The surface covered by the binder lay on the cDENN (FLCN/SMCR8-type) domain of mouse folliculin. It was mostly helical, with a stretch of aromatic, leucine and methionine side chains beside a cluster of arginines. The binder was a 64-residue, two-helix miniprotein. All structures and shifts in binding described here came from computational modelling of the interface, and none was measured.

Target sequence: QPPKLTGFKSLRHMRQVLGAPSFRMLAWHVLMGNQVIWKSRDVNLVHSAFEVLRTMLPVGCVRIIPYSSQYEEAYRCNFLGLSPPVPIPAHVLASEFVVVVEVHTATRSNLHPAGCEDDQSLSKYEFVVTSGSPVAADRVGPTILNKIEAALT

Starting binder: MTIPELEQLIRDLKGDLRTLREMIAGARGRGDPRSYIEYLVETFFDVLDLKLDTEDALEAARRQ

Computed backbone of the complex, before any changes:
Amino acid sequence: QPPKLTGFKSLRHMRQVLGAPSFRMLAWHVLMGNQVIWKSRDVNLVHSAFEVLRTMLPVGCVRIIPYSSQYEEAYRCNFLGLSPPVPIPAHVLASEFVVVVEVHTATRSNLHPAGCEDDQSLSKYEFVVTSGSPVAADRVGPTILNKIEAALT
Amino acid sequence: MTIPELEQLIRDLKGDLRTLREMIAGARGRGDPRSYIEYLVETFFDVLDLKLDTEDALEAARRQ
């Protein structure tokens, strides 16, 4: 089967799919030049995500490895796709200079979280965005995002 | 705001975002203080959020 009728289409679409707090954490790391790792079985989904996220950086600032069977260091790539069983070293997971997006498929044994599974939306996926820095995560997550969201309501 | 006004704002904000991403990359390349780079990134997000919210408003206006 050809890989794809669905994928991320724009930053707006990505914000809608991930939710504002997760999108903000991910995009902040992109702008700061940190390593962005996506763990997913769907390589075309990851490719679409990287094509959307790279628009946040000038052309010369992007090095993508869209699929790898092993962890690759940040000096080789700032966008890295990994298959789900590939381990990420503990010191990388703890780093304030790395963000990880884990892509999971919803199972039939769970409820359909989106409720509308009859179209080609990304609602069949669940996304978990994590970063290793306790200080950077604290400052990025609760304070600034909360203030901006309140001001825009 | 009218639909043409929303469309113009989106175009203007898109230009601002292109400028800001170049400024951020330049500041990082020069080794400018991290506090300045973070300020530019926060500004980028303010502009980005406004653009995306304006796109939502445009879609809603077109539905009416």

The binder's second helix made most of the contacts, setting nonpolar residues against target Phe23, Trp28, Leu31 and Met32, and acidic ones against target Arg12, Arg15 and Arg24. Its first helix lay by target Pro58. Each variant was made from and compared with the parent sequence, the best design up to that point.

## Variant 1: Val41Phe

Binder Val41, in the second helix, rested against target Trp28 and Leu31. Carrying Val41Phe, the modelled complex appeared far less stable than that of the parent sequence. The phenylalanine also reached target Arg24 and Ala136, but the binder shifted and its Arg21 lost a hydrogen bond. The ring was probably too bulky for the original fit.

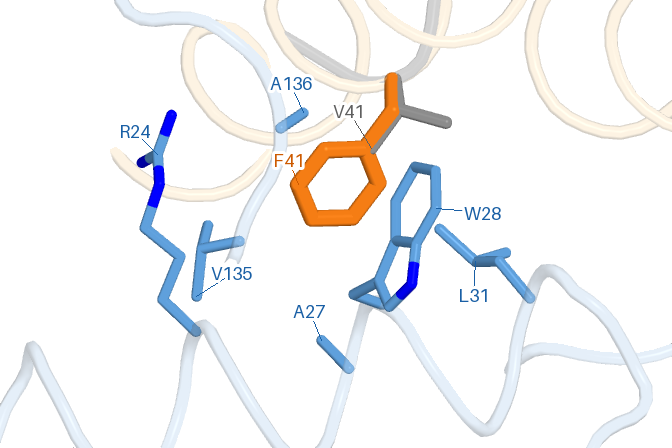
Val41Phe among target Arg24, Trp28, Leu31 and Ala136, with the old binder laid onto the new pose, the old side chain gray, the new one orange and target residues blue. These views use one predicted model apiece and draw its polar contacts as dashes; the description keeps to bonds found in a majority of the models.

## Variant 2: Val41His

Val41His put a polar ring in place of the same valine, beside target Trp28 and Leu31. For this variant, the predicted affinity declined sharply. The binder could not be placed reliably, and histidine may have been both too large and too polar for the site.

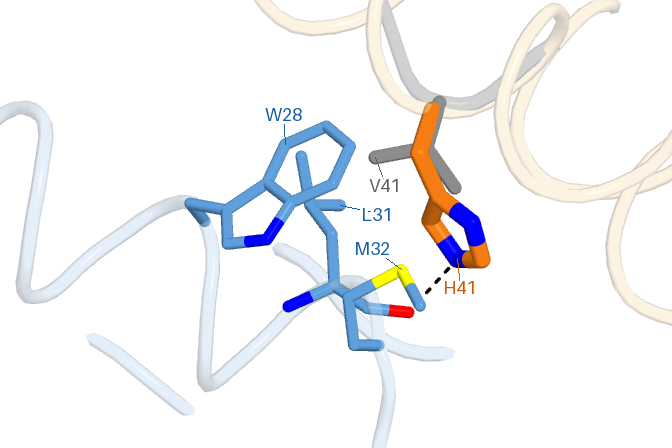
Val41His beside target Trp28, Leu31 and Met32.

## Variant 3: Asp56Met

Binder Asp56, late in the second helix, formed salt bridges with target Arg12 and Arg15. In the model, the Asp56Met variant seemed to bind less strongly than the parent sequence. Methionine merely lay against target Arg12, likely a poor exchange for polar interactions.

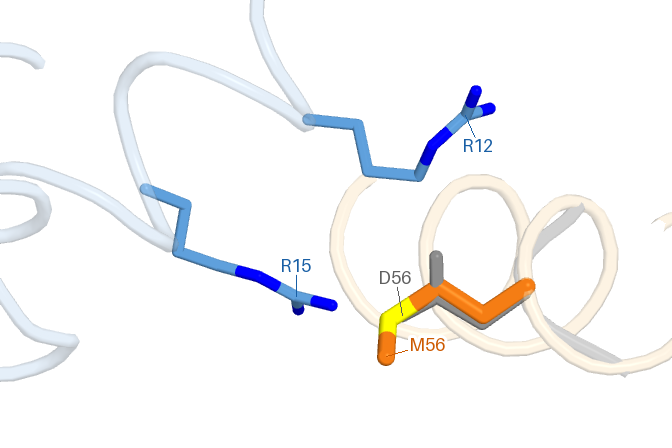
Asp56Met with target Arg12 and Arg15.

## Variant 4: Phe44Leu + Leu52Asp

On the binder's second helix, Phe44 touched target Leu31 and Met56, while Leu52 lay along target Arg12 and Arg15. With Phe44Leu + Leu52Asp, the complex was predicted to be much less stable than the parent's. No dependable arrangement emerged. Both changes removed nonpolar surface, a plausible cause, but their effects could not be separated.

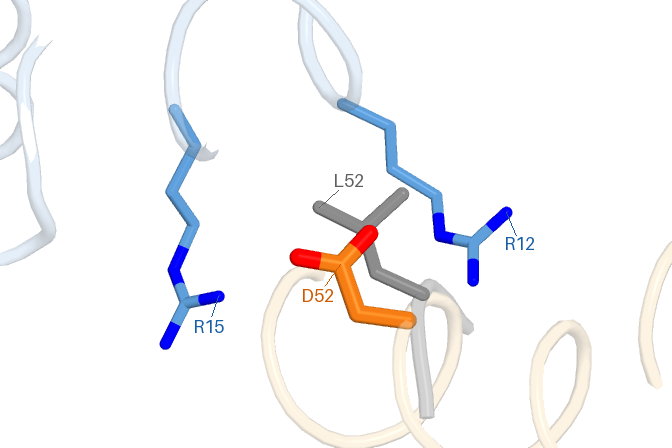
Leu52Asp near target Arg12 and Arg15.

## Variant 5: Asp49Tyr + Asp56Tyr

Binder Asp49 paired with target Arg15 and Arg24, and binder Asp56 with target Arg12 and Arg15. For Asp49Tyr + Asp56Tyr, the computed affinity held steady, and the parent was retained. Binder Tyr49 settled against target Arg15 and Phe23, while Tyr56 grazed target Arg12. Aromatic packing may have offset the lost salt bridges.

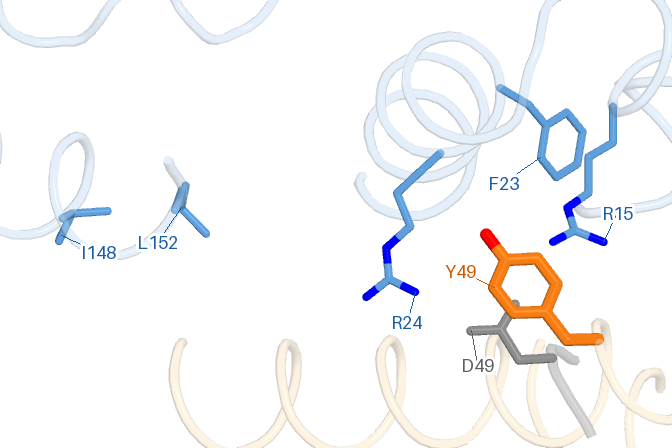
Asp49Tyr among target Arg15, Phe23 and Arg24.

## Variant 6: Asp53Tyr + Glu55Trp

In the second helix, Asp53 formed a salt bridge with target Arg15, and Glu55 leaned on target Arg12. The Asp53Tyr + Glu55Trp variant was expected to bind less strongly than the parent. The tyrosine met target Ile148 and Leu152, and the tryptophan stayed on Arg12. Target Arg15 lost its bridges to binder positions 49, 53 and 56, which the new packing apparently failed to repay.

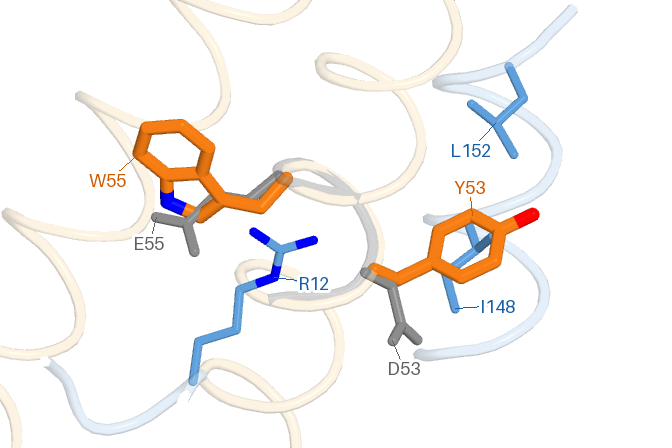
Asp53Tyr + Glu55Trp with target Arg12, Ile148 and Leu152.

## Variant 7: Arg21Ser

Binder Arg21, in the first helix, hydrogen-bonded to the backbone of target Thr55 and touched target Met56 and Leu57. Carrying Arg21Ser, the modelled complex appeared more stable, and this variant became the parent sequence. Serine bonded to the backbone of target Met56 instead, and binder Leu52 reached target Leu11, although binder Glu59 lost its salt bridge. A short side chain may have fitted more easily, with less flexibility to surrender on binding.

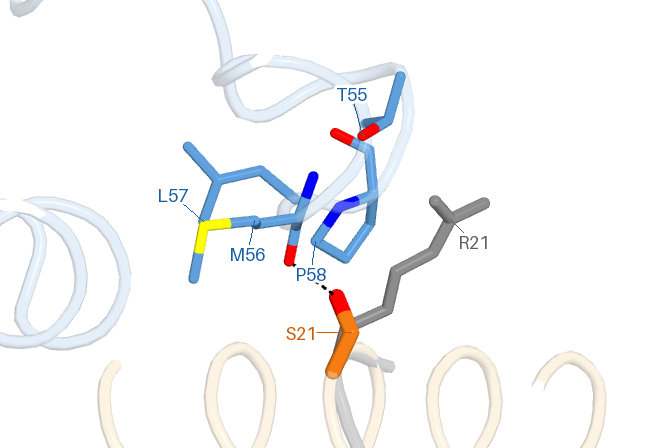
Arg21Ser beside target Thr55, Met56, Leu57 and Pro58.

## Variant 8: Ser21Ala + Arg28Ile

Two first-helix residues hydrogen-bonded to the target backbone: Ser21 at Met56, and Arg28 at Met32, against which it also packed. For Ser21Ala + Arg28Ile, the predicted affinity was about unchanged, and the parent stood. In a shifted pose, alanine touched target Pro58 and isoleucine met target Met32, Val140 and Leu145. Nonpolar contact perhaps balanced the missing hydrogen bonds.

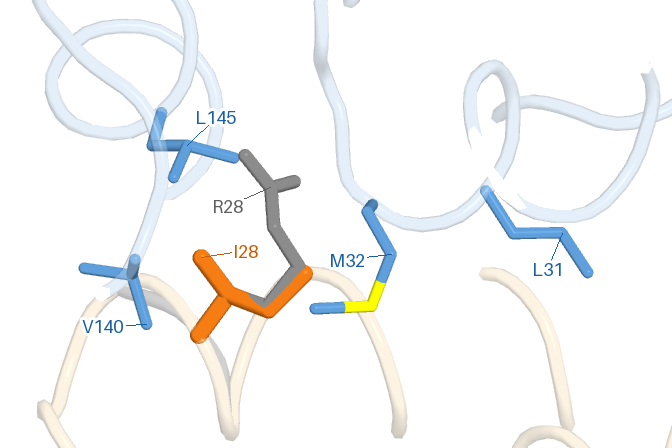
Arg28Ile among target Leu31, Met32, Val140 and Leu145.

## Variant 9: Arg28Ile + Asp56Gln

Arg28Ile + Asp56Gln replaced the arginine on target Met32 and the aspartate bridging target Arg12 and Arg15. In the model, this variant seemed to bind slightly more strongly, and both changes entered the parent sequence. The binder shifted, with isoleucine against target Met32 and Leu145 and glutamine hydrogen-bonded to target Arg12 and Gln16. Binder Glu59 regained its bridge to Arg12. Glutamine plausibly preserved polar contact where methionine had not, though neither change was tested alone.

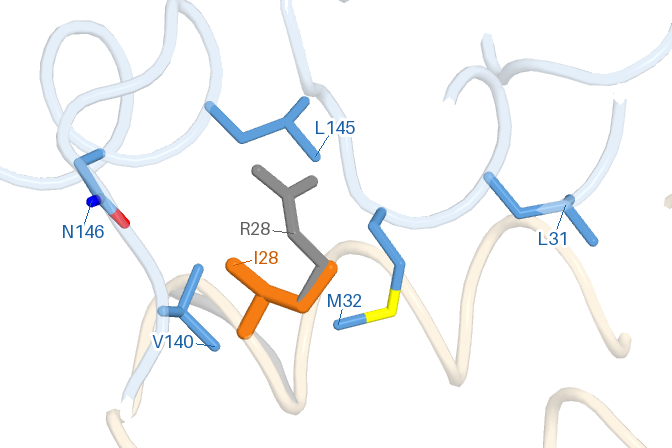
Arg28Ile with target Met32, Val140, Leu145 and Asn146.

## Variant 10: Leu50Met

Binder Leu50, in the second helix, had no lasting contact with the target. With Leu50Met, the computed complex appeared about as stable as the parent's, and the change was not kept. Methionine found no steady partner either, which likely explained the indifference.

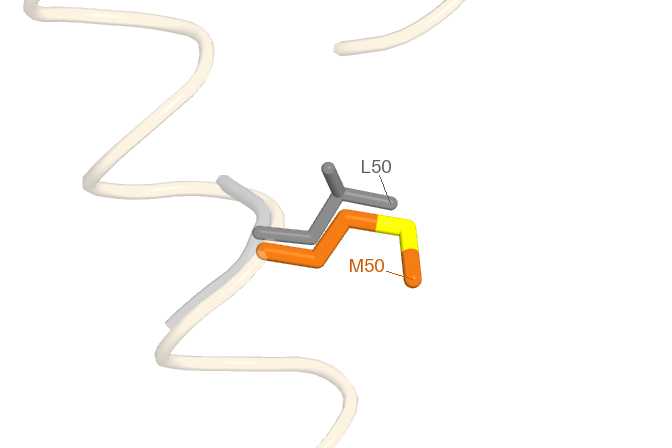
Leu50Met, with no target residue near enough to draw.

## Variant 11: Ser21Val + Gly29Glu

In the first helix, Ser21 now rested on target Pro58, and Gly29 brushed target Glu149. For Ser21Val + Gly29Glu, the predicted affinity fell steeply. The binder's placement was uncertain. Crowding by the branched valine and repulsion between the two glutamates were both possible causes.

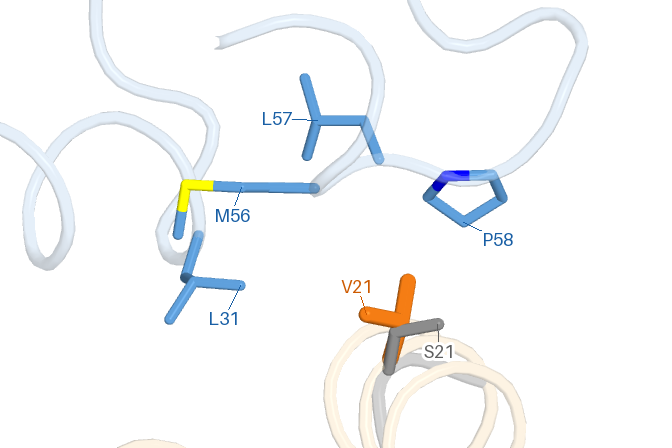
Ser21Val near target Leu31, Met56, Leu57 and Pro58.

## Variant 12: Ser21Met + Leu52Asp

Binder Ser21 touched target Pro58, and binder Leu52 lay across target Leu11, Arg12 and Arg15. The Ser21Met + Leu52Asp variant was predicted to bind less strongly than the parent. As the pose moved, methionine covered target Met56, Leu57 and Pro58. Aspartate touched target Arg12 and paired with Arg15, but missed Leu11, and binder Asp53 lost its own bridge to Arg15. The variant may thus have sacrificed useful packing merely to swap salt bridges.

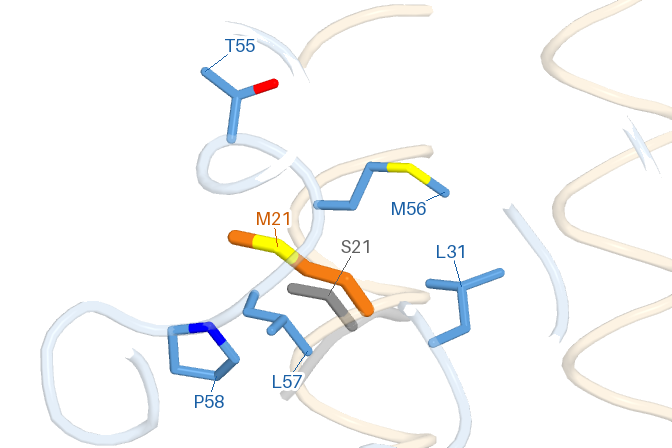
Ser21Met beside target Met56, Leu57 and Pro58.

## Variant 13: Ile28Trp + Phe45Tyr

Binder Ile28 contacted target Met32 and Leu145, while Phe45, midway along the second helix, sat among target Arg24, Ala27, Trp28 and Leu31. Carrying Ile28Trp + Phe45Tyr, the modelled complex appeared far less stable than the parent's. It yielded no trustworthy geometry. Either enlarged side chain might have overfilled its site.

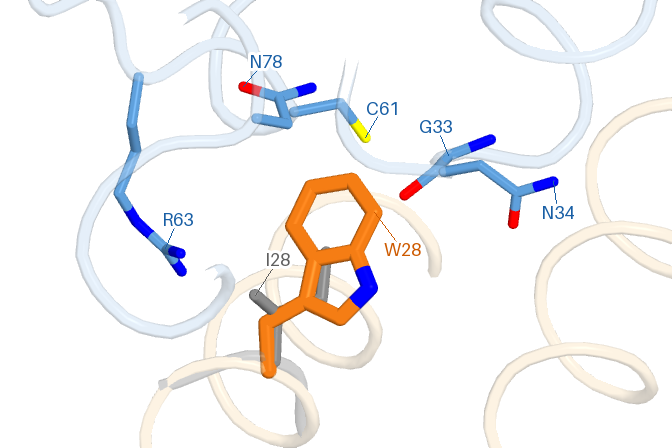
Ile28Trp with target Gly33, Asn34, Cys61 and Arg63.

## Variant 14: Val41Leu + Glu55His

Binder Val41 now only skimmed target Trp28, Leu31 and Met32, as binder Glu55 did target Arg12. For Val41Leu + Glu55His, the computed affinity dropped greatly. No reliable pose was found. The earlier changes at position 41 cast suspicion on leucine's extra bulk, although histidine could have contributed.

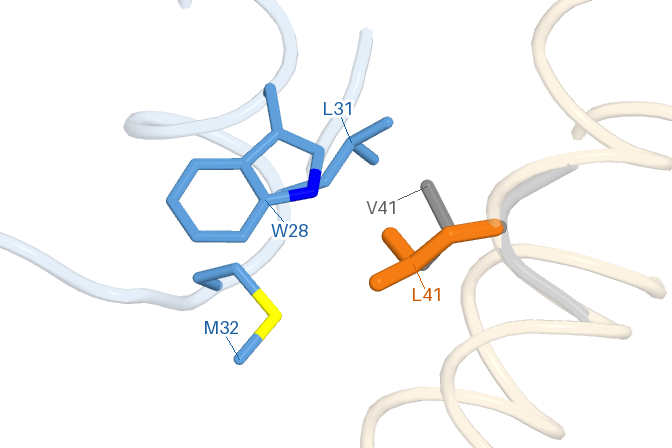
Val41Leu beside target Trp28, Leu31 and Met32.

## Variant 15: Phe45Lys + Asp49Glu

Binder Phe45 occupied the patch running from target Arg24 to Leu31, and binder Asp49 paired with target Arg15. In the model, Phe45Lys + Asp49Glu seemed to bind far less strongly than the parent. Its contacts could not be established. Lysine was the likelier cause, since it brought positive charge to a largely nonpolar site bordered by arginine.

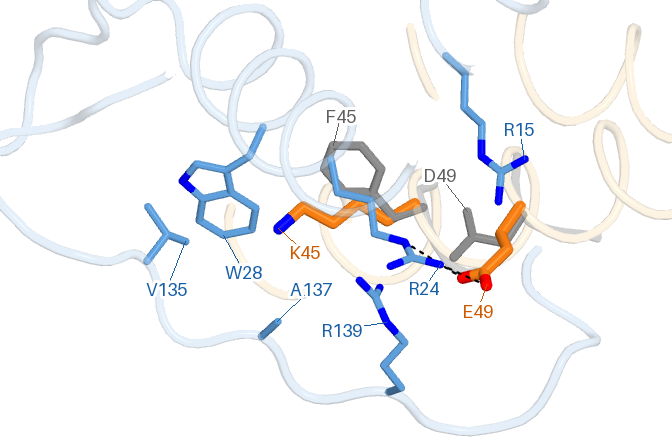
Phe45Lys + Asp49Glu with target Arg15, Arg24, Trp28 and Arg139.

## Variant 16: Ile28Arg + Phe45Leu

Ile28Arg + Phe45Leu replaced the isoleucine on target Met32 and Leu145 and the ring on target Arg24, Ala27, Trp28 and Leu31. The predicted complex appeared more stable, and this variant became the parent sequence. Arginine recovered its hydrogen bond to the backbone of target Met32, and leucine kept the ring's partners. The binder shifted, bringing its Arg34 onto target Met32 and its Glu38 onto target Trp28 and Met32. The smaller leucine may have allowed closer seating, but the gain belonged to the pair.

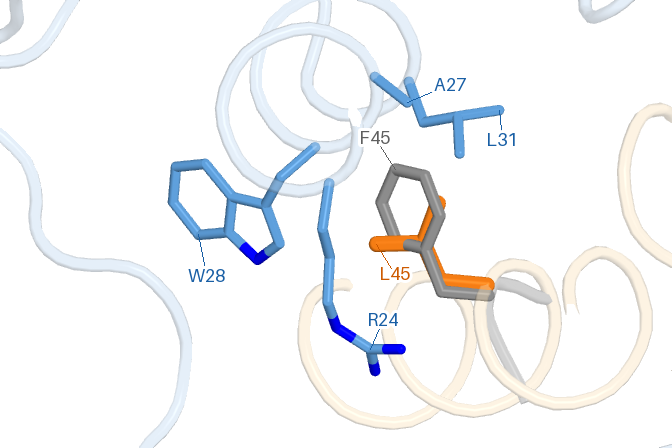
Phe45Leu among target Arg24, Ala27, Trp28 and Leu31.

## Variant 17: Lys14Glu + Thr43Ala

Neither Lys14 in the binder's first helix nor Thr43 in its second touched the target consistently. For Lys14Glu + Thr43Ala, the expected affinity held steady, and neither change was kept. Alanine met target Ile148, while binder Leu48 left target Leu11, so small gains and losses may have cancelled.

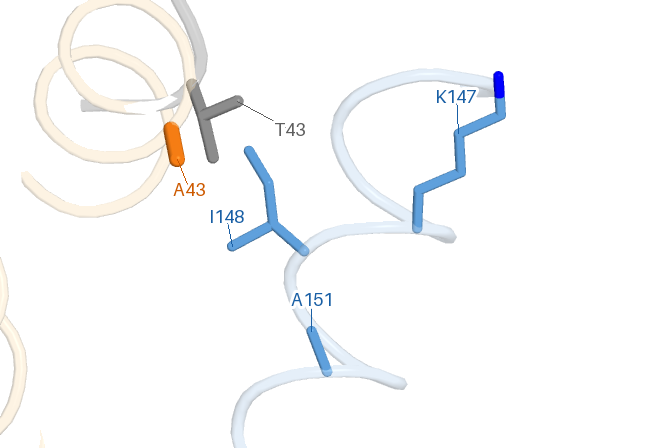
Thr43Ala near target Lys147, Ile148 and Ala151.

## Variant 18: Glu22Asn

Binder Glu22, in the first helix, made glancing contact with target Pro58. The Glu22Asn variant was predicted to bind about as strongly as the parent, which was retained. Asparagine touched the proline just as lightly, suggesting that the charge mattered little.

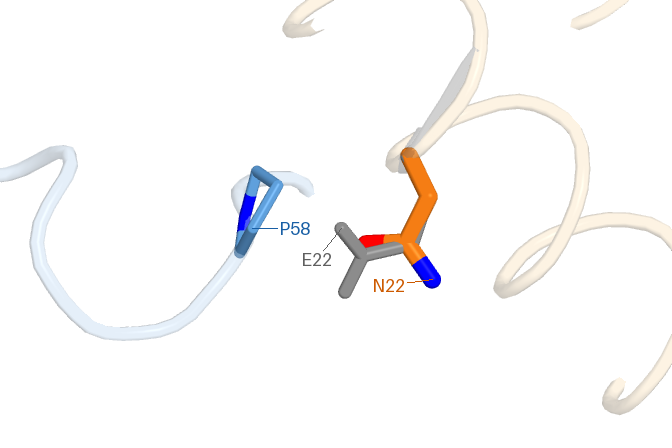
Glu22Asn beside target Pro58.

## Variant 19: Thr19Glu + Leu40Ile

Binder Thr19 and Leu40, one on each helix, lacked steady target partners. Carrying Thr19Glu + Leu40Ile, the modelled complex appeared about as stable as the parent's, and the changes were dropped. Neither new side chain engaged the target, the probable reason that so little changed.

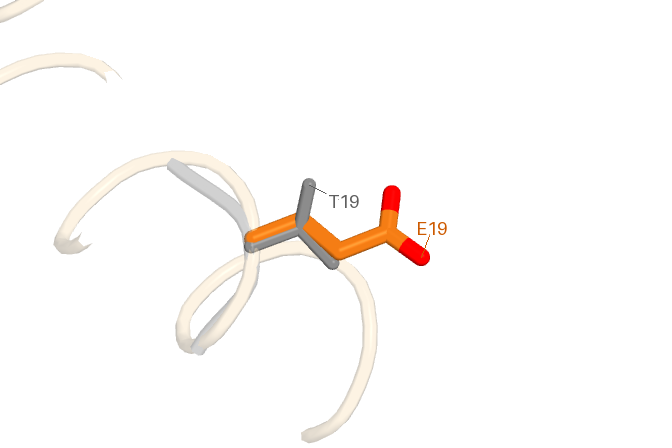
Thr19Glu, with no target residue within drawing range.

## The final design

The best design overall was variant 16, predicted to bind far better than the start. It carried Arg21Ser + Phe45Leu + Asp56Gln, position 28 having returned to arginine.

Final binder: MTIPELEQLIRDLKGDLRTLSEMIAGARGRGDPRSYIEYLVETFLDVLDLKLDTEQALEAARRQ

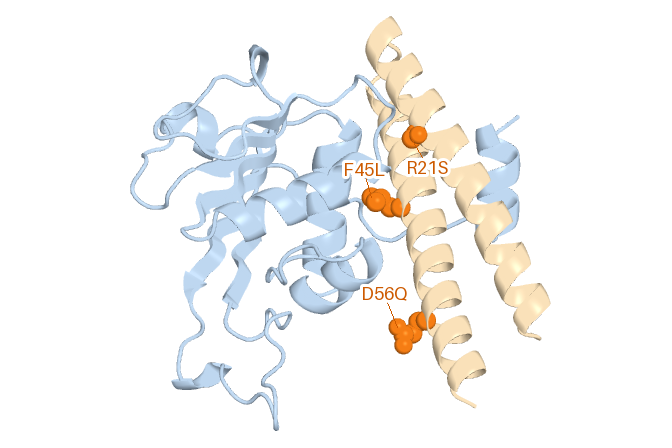
The final complex, with the target pale blue, the binder pale orange and side chains that differ from the start as orange spheres.

The predictions favored a closely fitted nonpolar center on the binder's second helix. Val41 and Leu45 covered target Trp28 and Leu31, Phe44 met target Leu31 and Met56, Leu48 met target Leu11 and Phe23, and Leu52 lay across target Leu11, Arg12 and Arg15.

Around that center, they favored polar partners for the target's arginines. Binder Glu42, Asp46 and Asp49 paired with target Arg24, Asp49 and Asp53 with target Arg15, and Glu55 and Glu59 with target Arg12, to which the neutral Gln56 hydrogen-bonded. On the first helix, the preferred design had a small serine at position 21 and an arginine at 28 reaching the backbone of target Met32. Binder positions 14, 19, 22, 40, 43 and 50 tolerated the changes tried.

The predictions argued most clearly against rings at binder position 41, and also against methionine at 56. From paired changes, and so less certainly, they disfavored leucine at 41, lysine or tyrosine at 45, aspartate at 52, and aromatic replacements for the acids at 53 and 55.